# A helical minibinder against a Paracoccaceae porin

A glycine lay at the centre of the site, leaving a low spot among the side chains of a β-sheet, and its backbone formed a hydrogen bond with a binder tryptophan. The target was a porin family protein from Paracoccaceae, and the binder was a 72-residue minibinder.

Target sequence: MKKALLAGAFVLAAGAAHAGDWTGGYVGAGLGYGVVDVSNNVPGGEDYMFGLHGGYRYDFGDWVVGGELEYDWSDIDVANNTVTLDNVSRLKLNLGYDFGPGMSYLIVGAAEAYTSGLGDDSGYLYGIGAAYQVTEQWIVSGEVLQHDFDDFNASGLDVEATTVNFRASFRF

Starting binder sequence: EEEEEEEEEEREELNRKIFFTWVYLVILLAGILITRRRLKRTGDPEYAELLRELEEEFEEYMEIFMRLLAQR

A model of the two together, with the target as the first chain:
Amino acid sequence: MKKALLAGAFVLAAGAAHAGDWTGGYVGAGLGYGVVDVSNNVPGGEDYMFGLHGGYRYDFGDWVVGGELEYDWSDIDVANNTVTLDNVSRLKLNLGYDFGPGMSYLIVGAAEAYTSGLGDDSGYLYGIGAAYQVTEQWIVSGEVLQHDFDDFNASGLDVEATTVNFRASFRF
Amino acid sequence: EEEEEEEEEEREELNRKIFFTWVYLVILLAGILITRRRLKRTGDPEYAELLRELEEEFEEYMEIFMRLLAQR
């Protein structure tokens, strides 16, 4: 049941604002760039994206695990402007390594793509990222993500997307 | 006591090198993936040359990253 994962996203971390180097909740916004390919020689597209995100990390000293929800807005036209990628929601799981103020991490997860013209469908995502604690409360991060949507909405078309996002987060 | 401070400073410097090498690898991977898609779309040999250059640079810095990790 997907609702159990969403409930976990609201877990309040006792002492999280100060307890560990990366432990705690965070919310933020970012700017990205998405590049979309479609199978069967259907034309893809690329454009900028804007997004909001929130998540939680727990730092075991060296290793950091985390979960994150992210929602992007875009206007990426594909298939000769007959389909537009309007939004993407992402559920991410992160595994990272704590280098002090910096953290290197791997990402896996699921995505829901919301389109005009072809409807909505789910896929999976994976990638890598880096985050840096600029202050005790502000984090910047960059991520590169690959998204795969097989047989989008029973169309017979596969959709792949690469996104690059630069983000700022406030930790609480 | 003085030896402990030098050891900690060396460990912190190593960690900074590892992290910023990783940051560069993330940037290179982003470039590789975007360039690969643009090459597929256009067939432009300029993208093929750029892709080759990015992949070579990624391999070089991945090797540097792995060596730095081995020193921890």

All structures and effects on binding were computed with a model, and none was measured.

That glycine was the target's Gly129, and the binder's first helix ran across it. Binder residues Asn15 to Ala30 covered a largely hydrophobic surface that included target Phe99, Ile128, Ala130 and Val144. Farther along, binder Arg37, Arg38 and Arg41 faced an acidic patch made of target Asp37, Glu46 and Glu160. Each round put one mutation into the current lead, meaning the best design up to that point.

Round 1. Due to V26F, the predicted interaction was undermined. Binder Val26 had rested against target Ile128 and Gly129 in the middle of the interface, and with phenylalanine there the model could not place the binder reliably. The ring may have been too bulky for the space between helix and sheet. The starting design remained the lead.

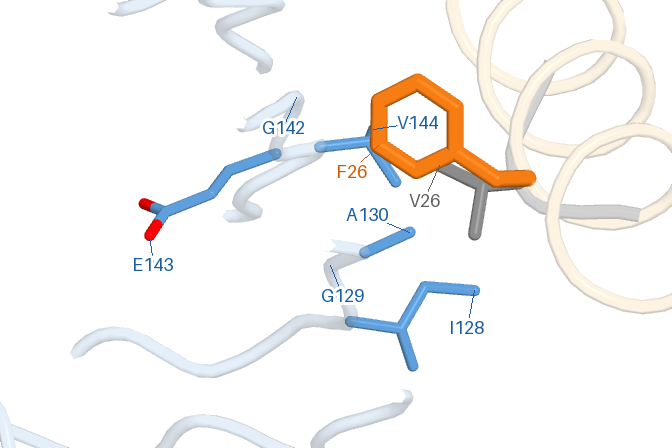
V26F is shown near target Ile128, Gly129 and Val144, with the old side chain in gray, the new one in orange and target residues in blue. Dashes in these pictures mark polar contacts in a single prediction; the text counts only contacts that most of the models share.

Round 2. From what the model said, R16A likely enhanced binding by a large margin. Neither arginine nor alanine at this position in the binder's first helix made a lasting contact with the target, so the contacts did not explain the gain. Alanine favors helices, and removing a long, charged side chain near a hydrophobic interface might also have helped. R16A was carried forward.

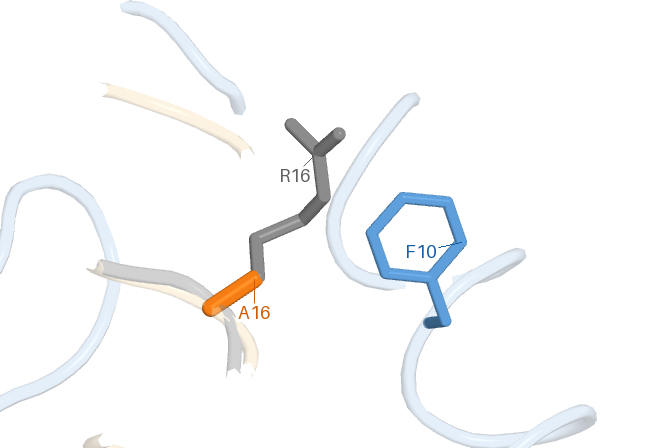
R16A on the binder is shown with target Phe10.

Round 3. In the modelled complex, the R72F variant bound far less favorably than the current lead. Arg72, the binder's C-terminal residue, had both leaned on target Tyr97 and hydrogen-bonded to it. Phenylalanine kept the packing, but its side chain could not make the bond, which plausibly contributed to the drop. Elsewhere, binder Lys17 picked up target Phe10, while binder Leu29 lost target Val144. The lead kept its arginine.

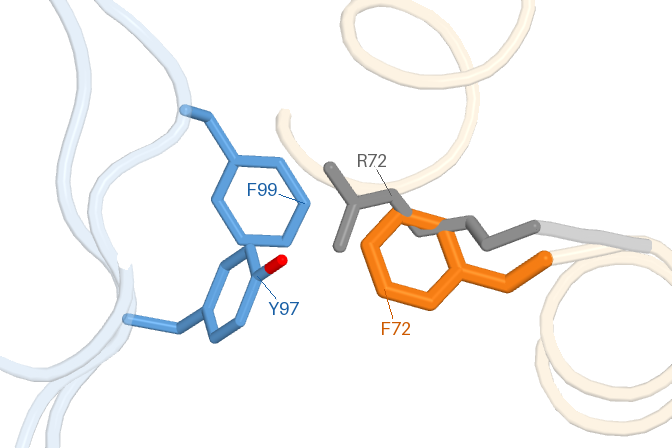
R72F is shown beside target Tyr97 and Phe99.

Round 4. Against the current lead, R37H was predicted to give a better binder. Binder Arg37 had packed against target Val35, formed salt bridges with Asp37 and Glu160, and hydrogen-bonded to Gln146 and Thr162. Histidine still lay against target Val35 and Asp37, but exchanged that polar network for hydrogen bonds to Asp37 and Glu46. Binder Ala30 also lost touch with target Val144, as did binder Ile34 with target Val35. A compact polar group apparently suited this spot better than a long, flexible cation. R37H joined R16A in the lead.

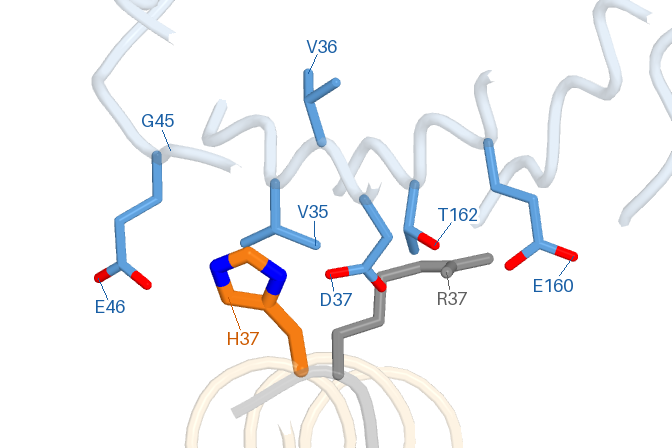
R37H is shown among target Val35, Asp37, Glu46, Glu160 and Thr162.

Round 5. With H37Q, the computed interaction was essentially undisturbed. Glutamine stayed against target Val35 and replaced the histidine's hydrogen bonds with one to the backbone of target Asp37 and another to Thr162. Binder Ala30 and Ile34 regained their contacts with target Val144 and Val35, respectively. The position seemed to accept either medium-sized polar side chain, even with different bonding partners. With nothing gained, the lead retained histidine.

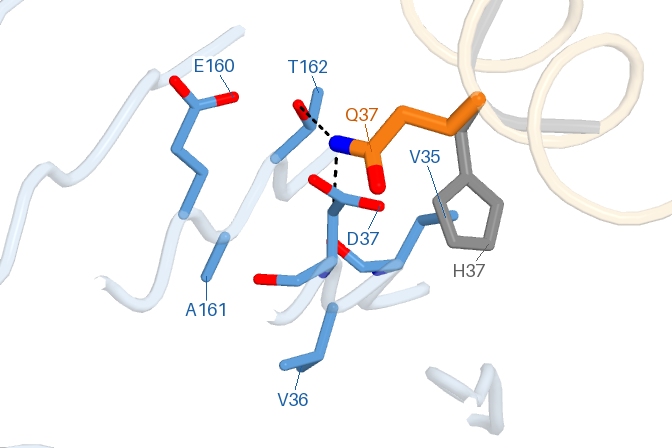
H37Q is shown with target Val35, Asp37, Glu160 and Thr162.

Round 6. According to the model, F19V likely diminished binding severely. The ring of binder Phe19 had spanned target Phe99, Gly102, Met103, Ala130 and Tyr132, whereas the valine variant had no dependable docking arrangement. A glycine in a sheet leaves room for a flat ring to lie close to the backbone, and a short, branched valine probably could not fill that space. The mutation was dropped.

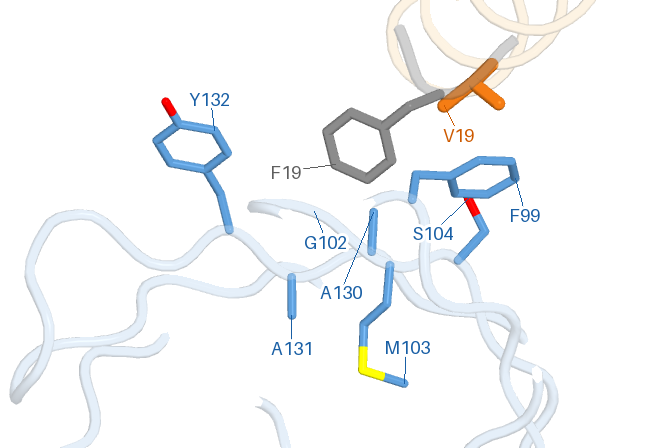
F19V is shown against target Phe99, Gly102, Met103, Ala130 and Tyr132.

Round 7. Modelled with the target, the V26F variant, now also carrying R16A and R37H, bound far less favorably than the current lead. Binder Val26 had touched only target Ile128 in this lead, while phenylalanine reached Ile128, Gly129, Gly142, Glu143 and Val144. Touching more residues evidently did not amount to fitting better. Taken with the first round, this suggested that a large ring here interfered with the seating of the helix, and valine stayed.

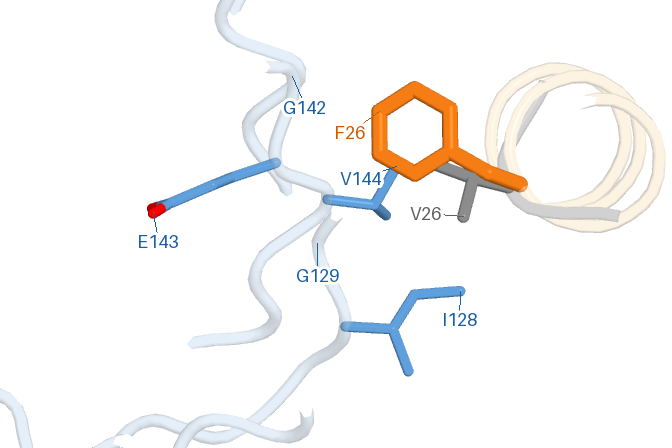
V26F is shown over target Ile128, Gly129, Gly142, Glu143 and Val144.

Round 8. Relative to the current lead, F19M was predicted to leave a much poorer binder. Methionine preserved the contacts with target Phe99, Gly102 and Met103 but missed Ala130 and Tyr132. Binder Val26, Ala30 and Ile34 gained some packing, yet binder His37 lost its hydrogen bonds to target Asp37 and Glu46, several helical turns from the mutation. Hydrophobic character alone seemed an inadequate substitute for the broad, rigid ring, and Phe19 was kept.

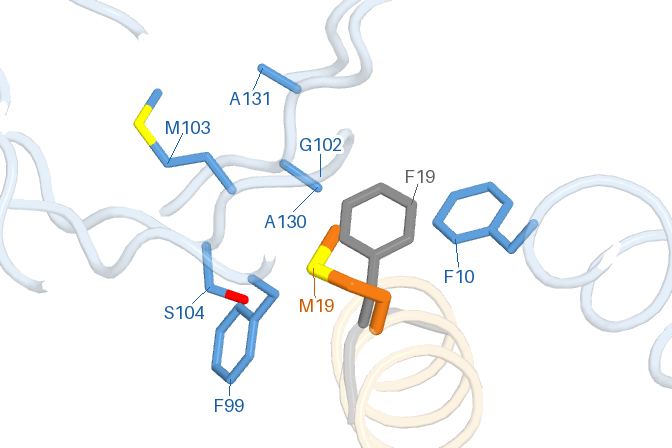
F19M is shown with target Phe99, Gly102, Met103 and Ala130.

Round 9. Due to W22L, the modelled interaction was badly undermined. Binder Trp22 had nestled against target Ser104, Leu106 and Ile128 while hydrogen-bonding to the backbone of Gly129. The leucine variant yielded no trustworthy placement on the target. Leucine has neither the wide face of an indole nor its NH donor, and either loss could have mattered. The lead was unchanged.

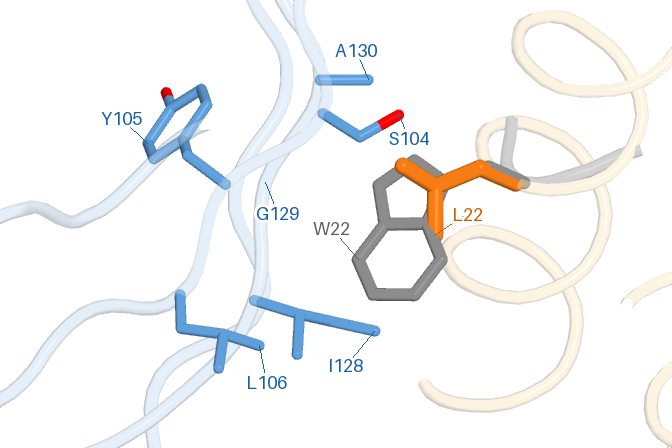
W22L is shown near target Ser104, Leu106, Ile128 and Gly129.

Round 10. From what the model said, R38N likely had little effect on binding. Binder Arg38 had lain against target Glu46 and formed a salt bridge with it. Asparagine made no persistent contact, although binder Ile34 gained one with target Tyr33. The bridge appeared dispensable, perhaps because binder His37 and Arg41 were also placed to engage Glu46, or because the new packing compensated. The mutation was not adopted.

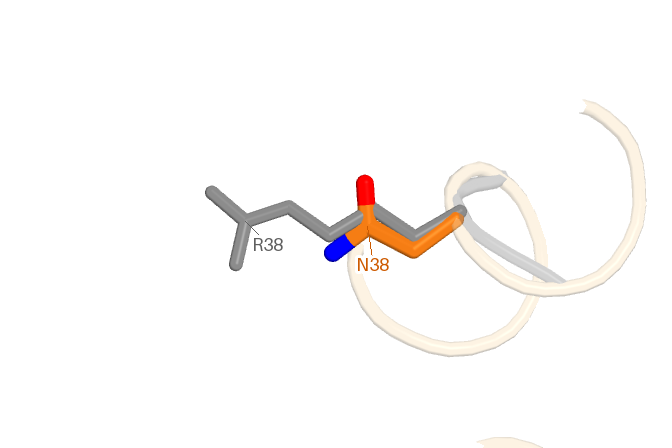
R38N is shown on the binder helix, with no target residue near enough to be drawn.

Round 11. In the computed complex, the R72F variant, this time with His37 present, bound less favorably than the current lead. The binder's terminal phenylalanine touched both Tyr97 and Phe99 of the target, but the arginine's hydrogen bond to Tyr97 was again gone. Losses in both backgrounds suggested that a polar contact at this end was worth more than extra aromatic packing. Arg72 remained in the binder.

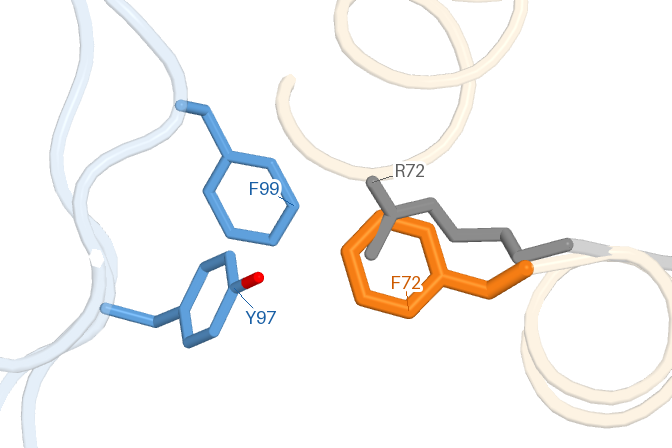
R72F is shown next to the rings of target Tyr97 and Phe99.

Round 12. Against the current lead, R38K was predicted to leave binding about where it was. Lysine maintained the salt bridge to target Glu46, though without the arginine's packing against that residue. Since asparagine had done about as well with no bridge at all, binder position 38 looked tolerant of changes in both length and charge. The lead kept Arg38.

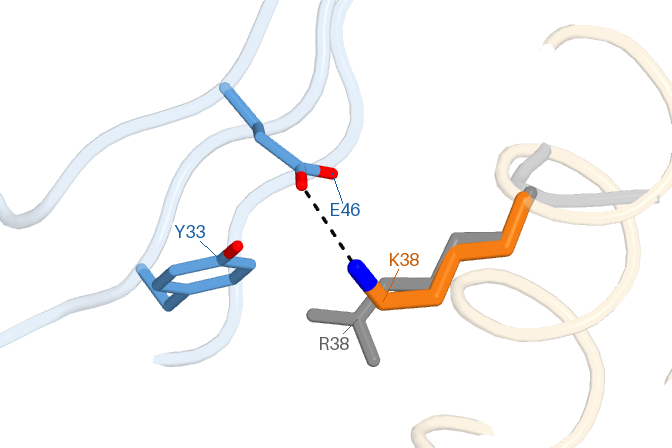
R38K is shown with target Tyr33 and Glu46.

Round 13. With L33F, the predicted interaction was largely undisturbed. Binder Leu33 had sat on target Thr162, where the hydrophobic surface gave way to more polar residues. Phenylalanine held that contact and extended to target Val144. There was apparently room for a ring here, but the added nonpolar contact brought no clear benefit, and the mutation was not carried forward.

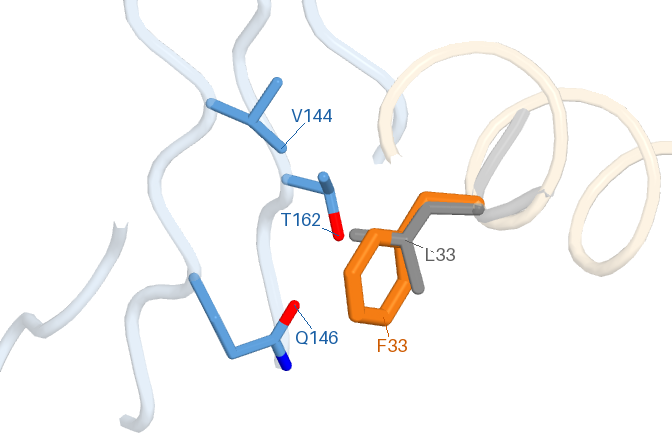
L33F is shown beside target Val144, Gln146 and Thr162.

Round 14. By the model's account, W22F likely weakened binding a great deal. In place of binder Trp22's defined seat on target Ser104, Leu106 and Ile128, there was no bound arrangement that could be trusted. Phenylalanine is aromatic, but it is smaller than tryptophan and its ring cannot hydrogen-bond to the backbone of target Gly129. Together with the leucine result, this pointed to a need for the indole's size, its donor or both. Tryptophan was retained.

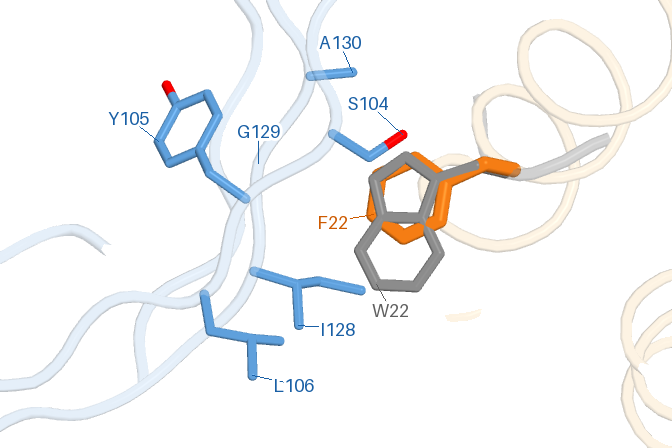
W22F is shown with target Ser104, Leu106, Ile128, Gly129 and Ala130.

Round 15. In the modelled complex, the F19Q variant bound less favorably than the current lead. Of the target patch that binder Phe19 had covered, glutamine touched only Gly102, and the binder shifted on the sheet. An amide was presumably a poor match for this nonpolar surface. The penalty was milder than with valine or methionine, for reasons the contacts did not reveal, and the lead stayed as it was.

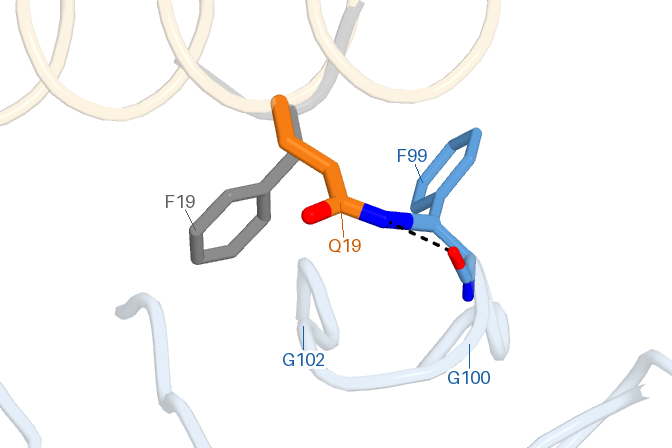
F19Q is shown near target Phe99, Gly100 and Gly102.

Round 16. Compared with the current lead, L33Q was predicted to make a better binder. Glutamine rested on target Thr162 just as leucine had, with no new hydrogen bond to account for the gain. One possibility was that a polar side chain sat more comfortably beside target Thr162 and Gln146, which would also fit the lack of benefit from phenylalanine. L33Q was carried forward with R16A and R37H.

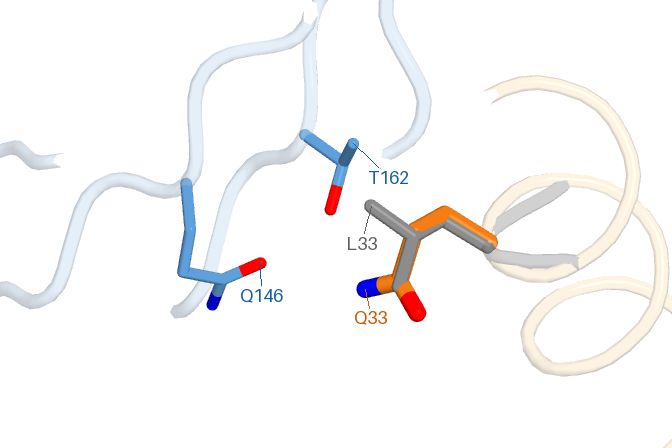
L33Q is shown with target Gln146 and Thr162.

Round 17. Due to I34T, the computed interaction was sharply undermined. Binder Ile34 had only grazed target Tyr33, Val35 and Val164. Threonine brushed Val35 alone, and binder His37 lost its contact with target Gly45. These changes seemed too small to explain so large a drop, although threonine's greater polarity and lower helix propensity might have unsettled this stretch. Isoleucine stayed.

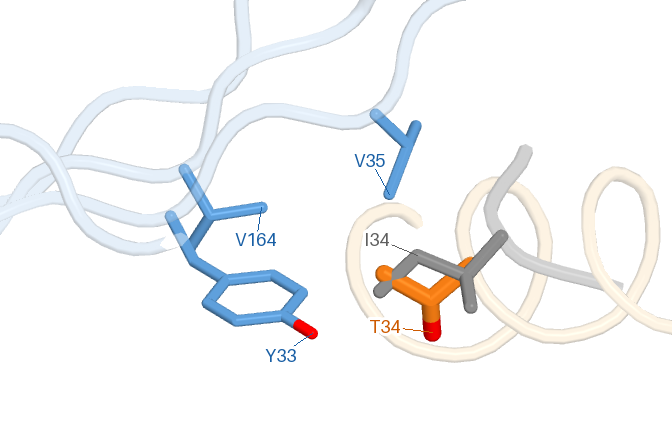
I34T is shown among target Tyr33, Val35 and Val164.

Round 18. From what the model said, E12M likely made no real difference to binding. Binder position 12 lay early in the first helix, ahead of the main contact surface, and neither glutamate nor methionine engaged the target consistently. Exchanging a charge for a hydrophobic group presumably mattered little there, and the mutation was not kept.

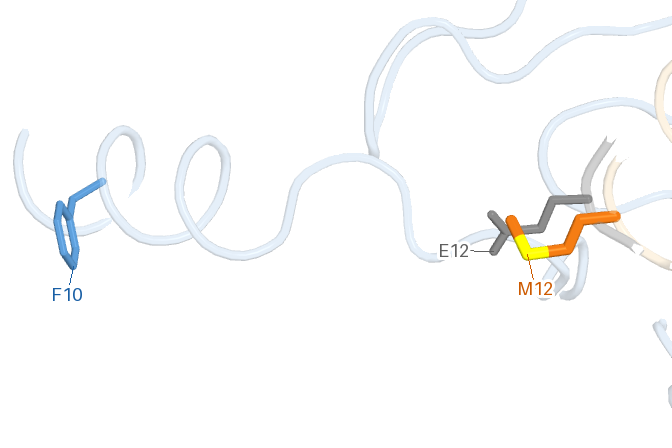
E12M on the binder is shown with target Phe10.

The best design overall was the lead from round 16, carrying R16A, L33Q and R37H. It was predicted to bind far better than the starting design, and its interface was modelled with confidence.

Final binder sequence: EEEEEEEEEEREELNAKIFFTWVYLVILLAGIQITRHRLKRTGDPEYAELLRELEEEFEEYMEIFMRLLAQR

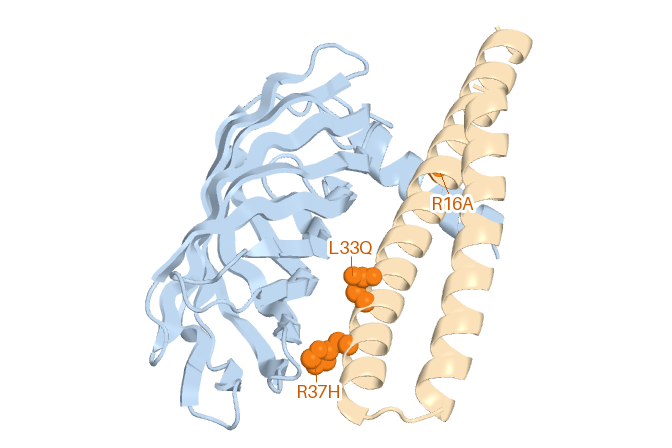
The whole final complex is shown with the target in pale blue, the binder in pale orange and the side chains changed by R16A, L33Q and R37H as orange spheres.

The predictions favored a helix anchored by two aromatic residues: binder Phe19, spread over the target patch around Gly102, and binder Trp22, packed beside target Ile128 and bonded to the Gly129 backbone. Along the same face, they preferred a small valine at binder position 26 and a hydrophobic isoleucine at 34. Binder Asn15, Ile18, Leu29, Ala30 and Arg41 also contacted the target, but were never varied.

Toward the polar end of the site, the predictions favored glutamine at binder position 33 and a medium-sized hydrogen-bonding residue, histidine or glutamine, at 37. They also preferred alanine to arginine at 16, and a terminal arginine able to bond to target Tyr97, while binder positions 12 and 38 tolerated the changes tried. On this computed evidence, the things to avoid were replacing either aromatic anchor, putting phenylalanine at 26 or 72, and exchanging the isoleucine at 34 for threonine.